Design review of a nanobody against an Acidobacteriota anti-sigma factor antagonist

The target is an anti-sigma factor antagonist from an Acidobacteriota bacterium, possibly a single domain of it.

Target sequence: MDIAVRKSKDVTIVDFRGRLAIGVGDSVLPQIIAEILDSGGKKILLNLSEMDYIDSNGLGELVQAFRDSQRRGASLRLLKPQDRVTKTLRLTNLLPMFQVYESEDEAMTAFAAKA

Starting nanobody, numbered sequentially along the chain: QVQLQESGGGLVQAGGSLRLSCAASGSTVRGRIITWYRQAPGKQREWVATMNRDGTVKYASSVEGRFTLSRDNAKNTVYLQMNSLKPEDTAVYYCNLLRGAVTYWGQGTQVTVSS

In silico complex, binder last:
């Protein structure tokens, strides 16, 4: 698991690489999202283009991050989930919970339109 | 400006120990998410350990039981104690710190473990 955080305009982009699963940095992703929210972040883009696996524990962490963001008046959205991750979100009926984009430019445009 | 400086790397025989330091300026280390990564030549950057906001630590399975991450708030420094070193631990070790919704990186310190 590799997580880095950057900003583009007023959007906070979280670049994730590797696996989001039990025993692989448990609770790290939700705590990173909490720090972003405490810093006043309102537009969060979770880049999943290099996330190659997610299990039920990882899904729980993703839902927690989404709900924590929503609770704080922020929008957490997904960028480029791979087919395996998208399939898992669909099969667990979680996919409709998220706004999903296929390019960073598309996501940035969508965040600006909602302002 | 947040700056991080790793130190304490070097050449050590297999089975030996090293302690890496990550000294921060422009931010405290207290209450911050601080992560160690490593990168061997020709390989992707690999997660090693994260100290979470509440002070709990998570380790990669490859280093658990051998590495210990700790913090000295008075010196504004985080330490990675590396015991029972193996040739496969040879890499450049990086620390990062999350503050203000941005990840700040050090320049790295080389660790070389000879057999």
């Amino acid at each position: 698991m590799d997580i880095a955080v950057r900003k583009s305009k007023d959007v906070t982009i979280v670049d994730f690489r590797g696996r989001l699963a039990i025993g692989v940095g448990d609770s790290v992703l939700p705590q990173i999202i909490a720090e972003i929210l405490d810093s006043g972040g309102k537009k969060i883009l979770l880049n999943l283009s290099e996330m190659d696996y997610i299990d039920s524990n990882g899904l729980g962490e993703l839902v927690q991050a989404f709900r924590d963001s929503q609770r704080r008046g922020a929008s957490l959205r997904l960028l480029k989930p791979q087919d395996r991750v998208t399939k898992t979100l669909r099969l667990t009926n979680l996919l409709p919970m998220f706004q999903v984009y296929e390019s960073e430019d598309e996501a940035m445009t969508a965040f600006a339109a909602k302002a | 400006q947040v700056q991080l400086q790793e130190s304490g790397g070097g050449l050590v025989q297999a089975g030996g120990s090293l302690r890496l330091s990550c000294a921060a300026s422009g931010s405290t280390v207290r209450g911050r998410i601080i992560t160690w990564y490593r990168q061997a030549p020709g390989k992707q950057r690999e997660w090693v350990a994260t100290m979470n906001r509440d002070g709990t630590v998570k380790y990669a399975s490859s280093v658990e039981g051998r590495f210990t991450l700790s913090r000295d708030n008075a010196k504004n420094t985080v330490y990675l104690q590396m015991n029972s070193l193996k040739p496969e631990d040879t890499a450049v070790y990086y620390c990062n710190l999350l503050r203000g919704a941005v990840t700040y990186w050090g320049q790295g310190t080389q660790v070389t473990v000879s057999s």

All structures and outcomes here are computed predictions, and none has been tested experimentally.

The first variant carried Asn96Tyr in the binder's CDR3, where the asparagine only grazed the target's Ile3. With this substitution, the binder was predicted to bind far less readily. No reliable pose emerged, so there were no new contacts to interpret, though an aromatic ring may simply have been too large for the site. The starting design was retained.

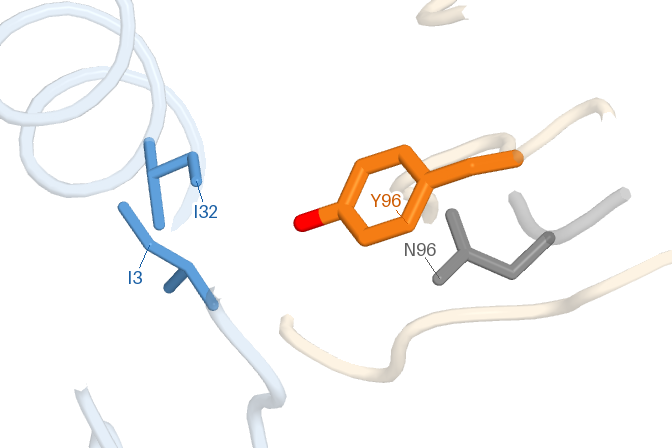
Asn96Tyr near the target's Ile3 and Ile32, with the old side chain in gray, the new one in orange and target residues in blue. Dashes in these pictures mark polar contacts in a single prediction; the description keeps to bonds found in a majority of the models.

Ala101Thr changed a CDR3 alanine that rested against Ile36 on the target's helix. In the model it appeared to be neutral for binding. The threonine lay against the target's Lys7 and Thr12 instead, and the backbone of the binder's Gly100 gained a hydrogen bond to the target's Glu35. The gains and the loss may have offset each other, and the substitution was not kept.

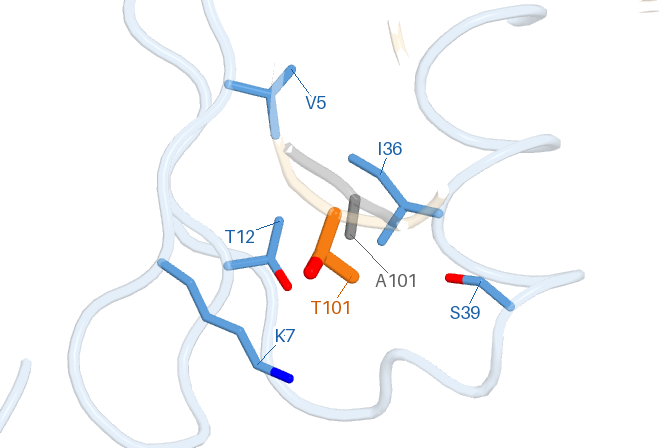
Ala101Thr with the target's Val5, Lys7, Thr12, Ile36 and Ser39.

Leu98Pro replaced a CDR3 leucine that touched both Val5 on the target's strand and Ile32 and Glu35 on its helix. It was expected to weaken binding. Of those partners, proline reached only Ile32, and the binder's Arg53 lost its salt bridge to the target's Glu35. Despite new hydrogen bonds elsewhere, the short ring probably left the space between strand and helix underfilled. Leucine stayed.

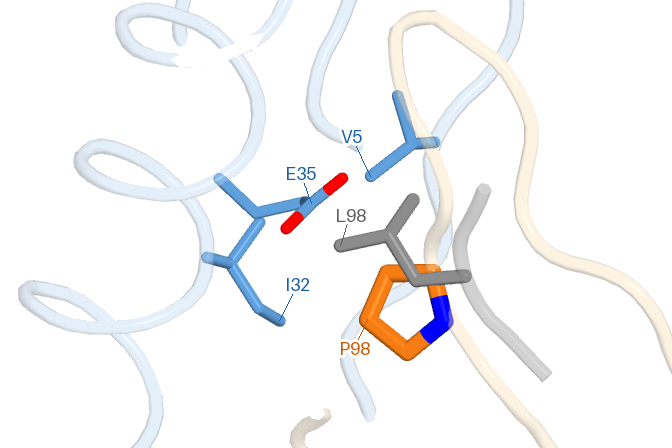
Leu98Pro with the target's Val5, Ile32 and Glu35.

Val102Phe enlarged a CDR3 residue that lay against the target's Lys7. The substitution reduced predicted affinity and was dropped. The phenylalanine contacted the target's Arg6 instead, while the binder's Ala101 picked up the target's Lys7 and Thr12. A compact valine may sit along this strand more comfortably than a bulky ring.

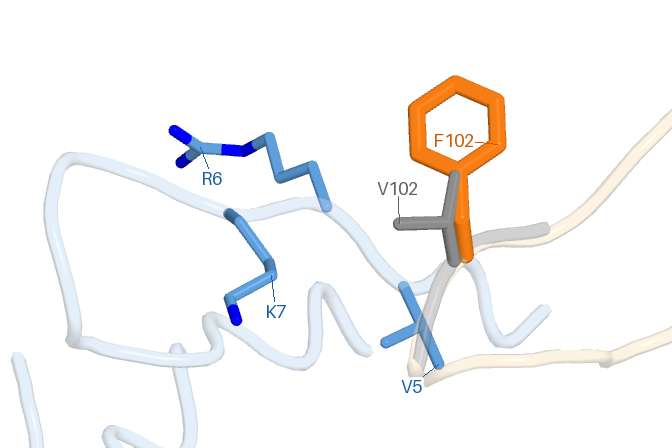
Val102Phe with the target's Val5, Arg6 and Lys7.

Ile33Asn put a polar side chain in CDR1, where isoleucine had leaned on Gln31 and Ile32 of the target's helix. The resulting binder was modelled as binding much less readily. Asn33 made a backbone hydrogen bond to the target's Glu35 but gave up both original contacts, and the framework residues Gln44 and Arg45 lost their hydrogen bonds to the target's Arg17. Removing a well-fitted hydrophobic side chain seems to have unsettled the wider interface, so isoleucine was kept.

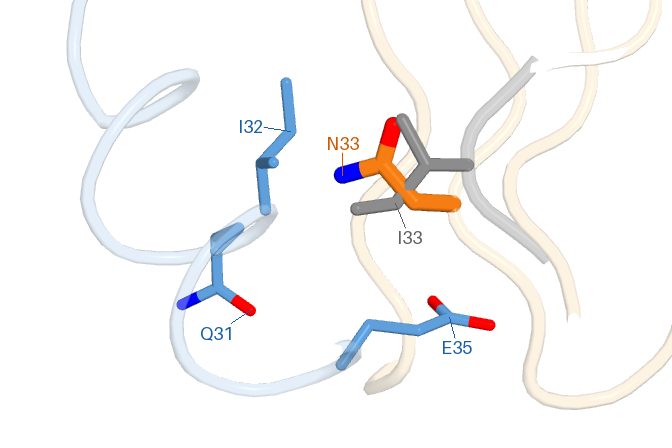
Ile33Asn with the target's Gln31, Ile32 and Glu35.

Leu98Phe returned to the CDR3 leucine spanning the target's Val5, Ile32 and Glu35. The calculation suggested that it severely compromised binding. Phenylalanine kept all those contacts and also reached the target's Ile36, which the binder's Ala101 no longer touched. Taken with the proline result, this suggested a space that fits leucine closely, where a larger ring touches more but crowds its neighbors. The variant was set aside.

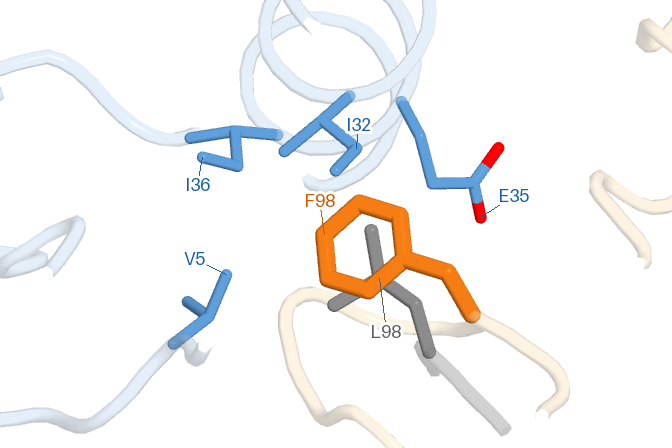
Leu98Phe with the target's Val5, Ile32, Glu35 and Ile36.

Arg32Phe removed a CDR1 arginine that formed a salt bridge with the target's Glu35. It was expected to weaken binding greatly, and the model could not place the variant with confidence. Trading a positive charge for a hydrophobic ring beside an acidic residue was a plausible cause, though there was no dependable structure to support it. The starting design remained the best so far.

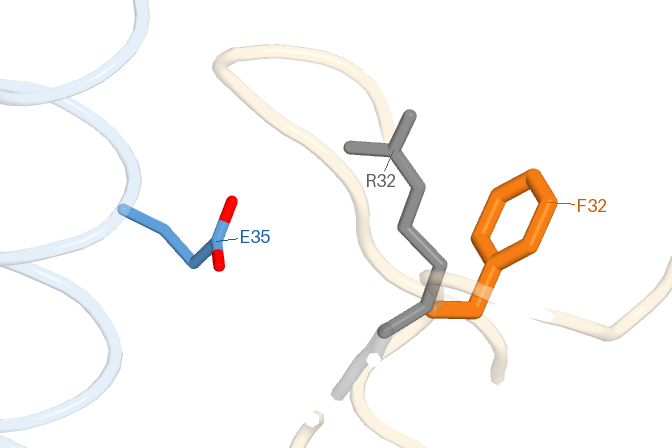
Arg32Phe with the target's Glu35.

Gly100Asn added a side chain to a CDR3 position that only brushed the target's Lys7, Glu35 and Ser39. The substitution enhanced predicted affinity. Asn100 formed a backbone hydrogen bond to the target's Lys7, while the binder's Arg53 lost its hydrogen bond to the backbone of the target's Ala34. Because the new bond came from the main chain, asparagine may have helped by favoring a suitable loop shape while remaining compatible with polar surroundings. This variant became the best design so far and the basis for the next.

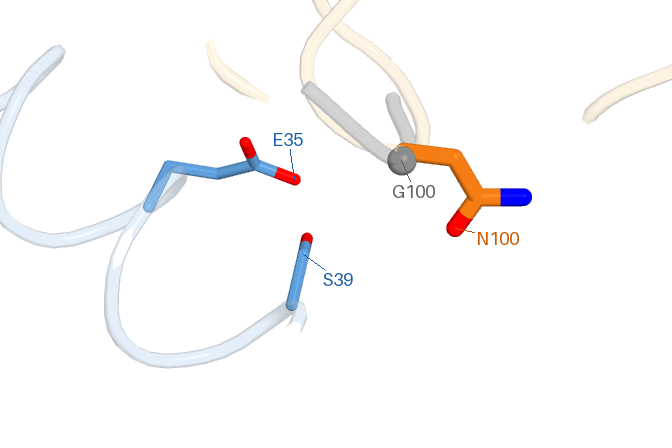
Gly100Asn with the target's Glu35 and Ser39.

Arg53Gly removed a CDR2 side chain that lay along the target's Ala34 and Glu35 and formed a salt bridge with its Asp38. The binder was then predicted to bind less readily. Glycine made no consistent contact with the target, so the likely cost was the loss of both the charge pairing and the long side chain's contact with the helix. Arginine was retained.

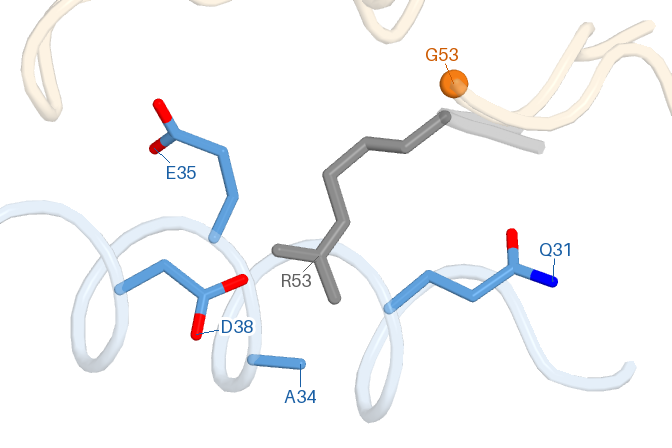
Arg53Gly with the target's Gln31, Ala34, Glu35 and Asp38.

Asn100Leu exchanged the newly adopted CDR3 asparagine, whose backbone bonded to the target's Lys7, for a hydrophobic residue of similar size. In the model it appeared to compromise binding. The hydrogen bond disappeared, and leucine only skimmed the target's Lys7, Glu35 and Ser39, much as glycine had. Having a side chain here was apparently not enough, and asparagine's polarity or backbone preferences probably mattered. Asn100 stayed.

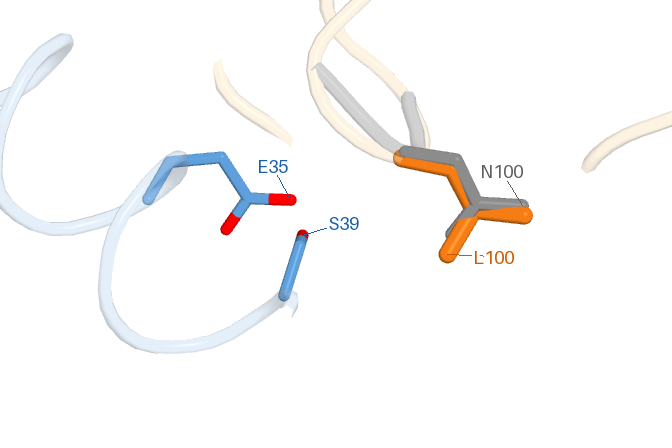
Asn100Leu with the target's Glu35 and Ser39.

Asn52Ser shortened a CDR2 residue that rested on the target's Gln31. It was expected to leave binding about as it was. Serine made only a marginal contact with Gln31, which suggested that the asparagine's contact contributed little and that another small polar residue could stand in. The substitution was not carried forward.

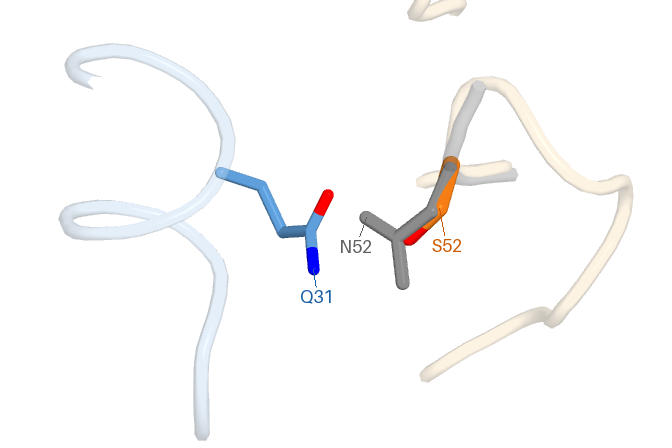
Asn52Ser with the target's Gln31.

Ala101Gly removed the CDR3 methyl group that touched the target's Ile36. The substitution increased computed affinity. Gly101 formed a backbone hydrogen bond to the target's Glu35, while the binder's Arg53 lost contact with the target's Ala34. Glycine's small size and conformational freedom probably let the loop bring its main chain up to the glutamate, a bond that neither alanine nor threonine had made from this position. The variant, carrying both Gly100Asn and Ala101Gly, became the best design so far.

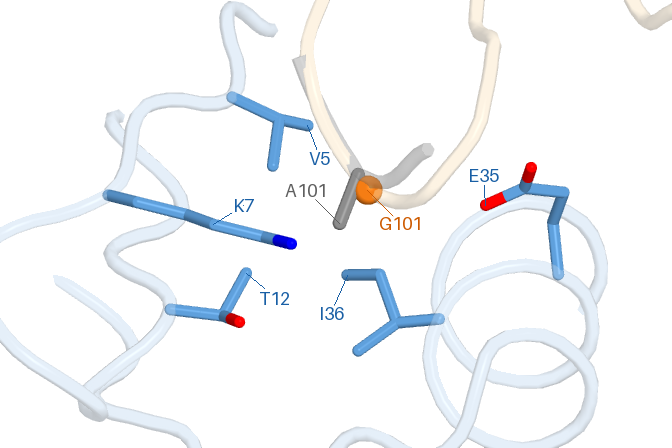
Ala101Gly with the target's Val5, Lys7, Thr12, Glu35 and Ile36.

Asn52Arg placed a long, charged side chain at the CDR2 position touching the target's Gln31. This binder was predicted to bind far less readily and was discarded. Arginine still touched Gln31, but backbone hydrogen bonds were lost between the binder's Trp47, Ser61 and Gly101 and the target's Met1, Gly23 and Glu35, respectively. Since serine had been tolerated, the extra bulk or charge probably shifted the binder's seating on the target.

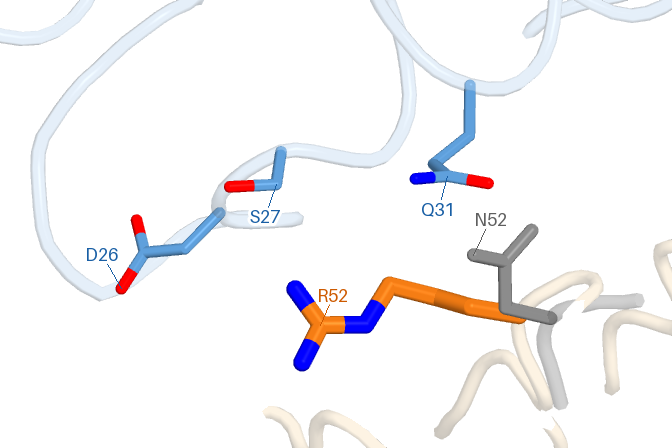
Asn52Arg with the target's Asp26, Ser27 and Gln31.

Tyr59Ser changed a CDR2 tyrosine that had no consistent contact with the target. By the calculation, it appeared to be neutral for binding. Serine made no lasting contact either, as would be expected for a position outside the interface. The best design so far kept its tyrosine.

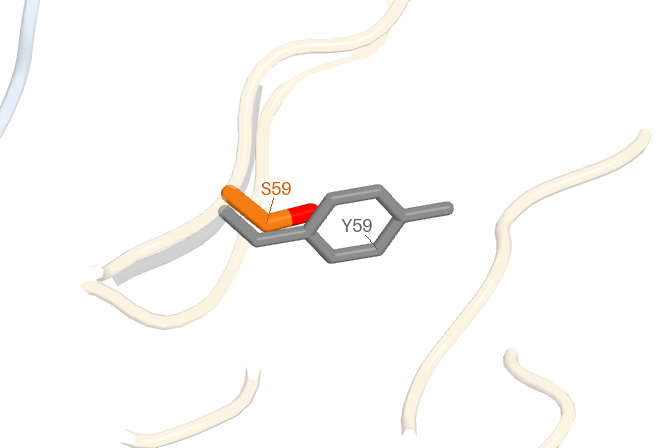
Tyr59Ser, with no target residue close enough to be drawn.

Gly101Tyr introduced a large ring at the CDR3 glycine whose backbone bonded to the target's Glu35. It was expected to weaken binding sharply, and no trustworthy pose was obtained. A loop running this close to the target's helix probably had no room for tyrosine, although that was an inference from the smaller residues tried there. Glycine was kept.

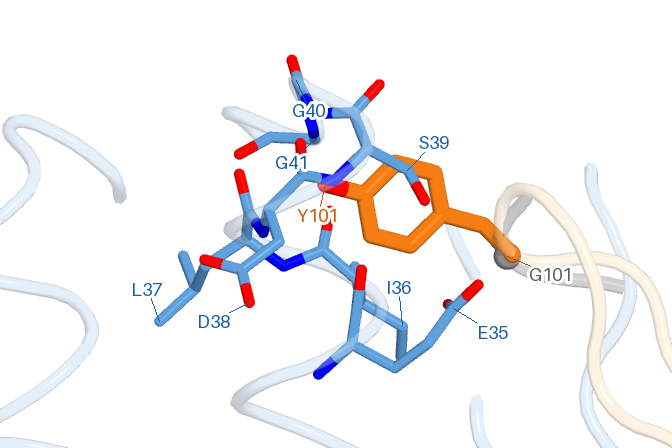
Gly101Tyr laid onto the earlier design's pose, with the target's residues Glu35 through Gly41.

Ile33Tyr enlarged the CDR1 isoleucine, which in the best design so far touched the target's Gln31. The substitution greatly reduced predicted affinity. Tyrosine hydrogen-bonded to the target's Gln31 and the backbone of its Val28, and also touched its Ile32. However, the binder's Thr50 and Asn52 lost their contacts with the target's Val28 and Gln31, and Gln44 lost its hydrogen bond to the target's Arg17. The ring seems to have made its contacts at its neighbors' expense. As with asparagine, departing from isoleucine disturbed distant contacts, and the variant was dropped.

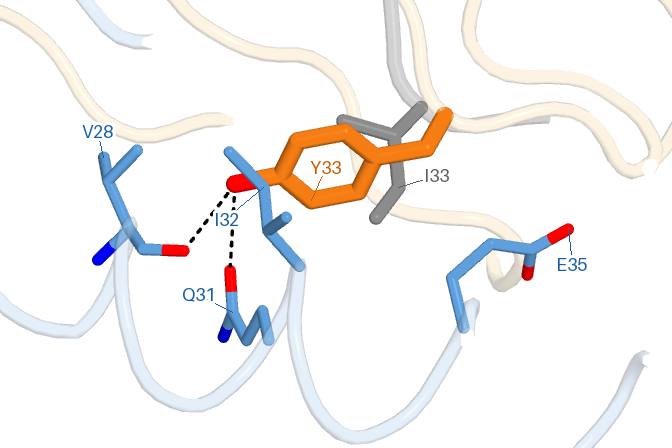
Ile33Tyr with the target's Val28, Gln31, Ile32 and Glu35.

Gly101Met put a long, flexible side chain on the CDR3 glycine that bonded through its backbone to the target's Glu35. With it, the binder was modelled as binding less readily. Methionine reached the target's Lys7, Thr12, Ile36, Ser39 and Gly41, and the binder's Arg53 regained a salt bridge to Glu35. Yet the backbone bond at position 101 was gone, as were those made by the binder's Trp47, Ser61 and Asn100. Accommodating the side chain probably cost more in main-chain fit than the added contacts returned, and glycine stayed.

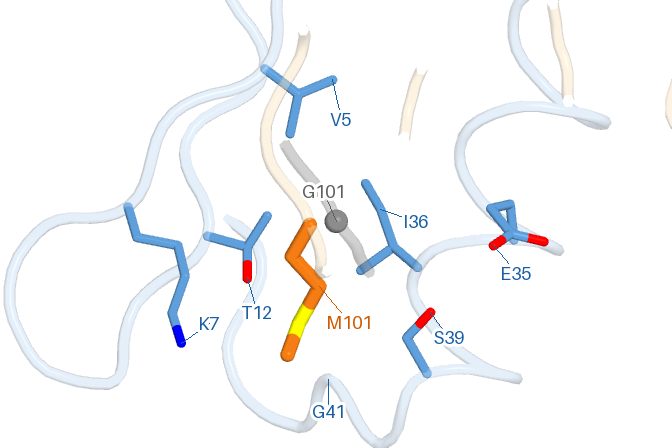
Gly101Met with the target's Val5, Lys7, Thr12, Glu35, Ile36, Ser39 and Gly41.

Val102Met lengthened the CDR3 valine lying against the target's Lys7. In the model it appeared to impair binding, and it was not kept. Methionine still touched Lys7, and the binder's Arg32 and Arg53 gained contacts with the target's helix, but the framework residues Trp47 and Ser61 lost their backbone bonds to the target's Met1 and Gly23. The local contacts did not explain the result. Together with phenylalanine, it suggested a preference for a short, beta-branched residue, which suits an extended backbone.

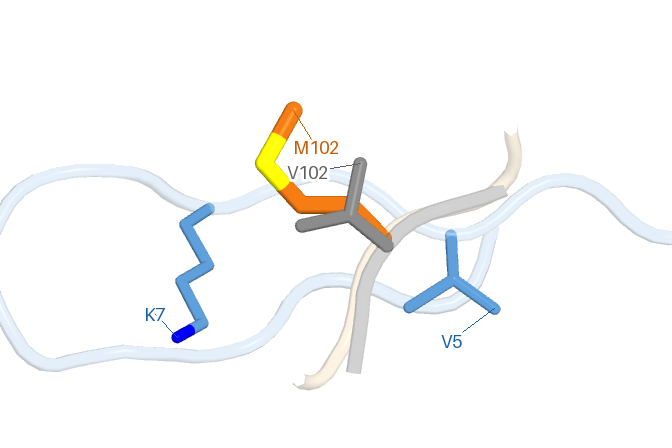
Val102Met with the target's Val5 and Lys7.

The best design overall combined Gly100Asn and Ala101Gly. It was predicted to bind far better than the starting nanobody, and its interface was modelled with confidence.

Final sequence: QVQLQESGGGLVQAGGSLRLSCAASGSTVRGRIITWYRQAPGKQREWVATMNRDGTVKYASSVEGRFTLSRDNAKNTVYLQMNSLKPEDTAVYYCNLLRNGVTYWGQGTQVTVSS

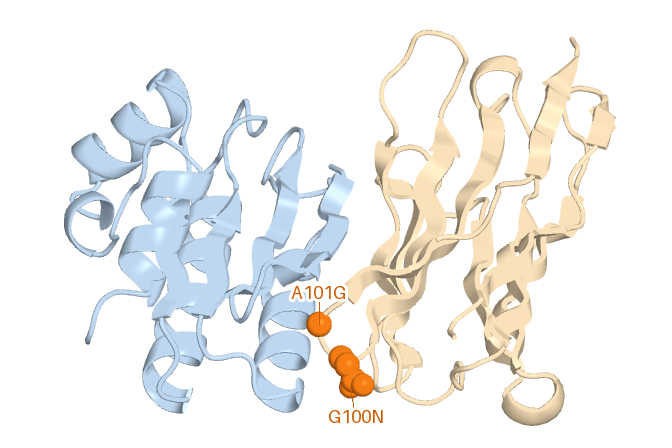
The whole final complex, with the target in pale blue, the binder in pale orange and the side chains that differ from the start as orange spheres.

The predictions favor a binder that holds both the target's N-terminal strand and its helix from Val28 to Ser39, with CDR3 spanning them. In the final model, the binder's Thr103 paired backbone to backbone with the target's Val5, Asn100 bonded through its backbone to the target's Lys7 and Glu35, and Gly101 did the same with Glu35. The favored side chains are a medium-sized aliphatic leucine at 98, a polar asparagine at 100, glycine at 101 and a compact valine at 102.

Along the helix, the predictions favor isoleucine at binder position 33, a small polar residue at 52, and arginine at 53 to pair with the target's Asp38. The binder's Arg32 and Asn96 are worth keeping, although neither made a steady contact in the final model and each was tested against only an aromatic replacement. Position 59 appeared tolerant. The framework also carried part of the interface, with Tyr37, Gln44, Arg45, Trp47 and Ser61 engaging the target's N-terminus, Arg17 and the loop around Gly23. These residues were never varied, but several weaker predictions coincided with the loss of some of their hydrogen bonds.

Above all, the predictions argue against added bulk. Every aromatic residue introduced, at binder positions 32, 33, 96, 98, 101 and 102, lowered predicted binding, as did arginine at 52 and methionine at 101 or 102. They also disfavor cutting back the side chains at 53 and 98, asparagine at 33 and leucine at 100. On this target, the models favor a close main-chain fit over extra side-chain contact.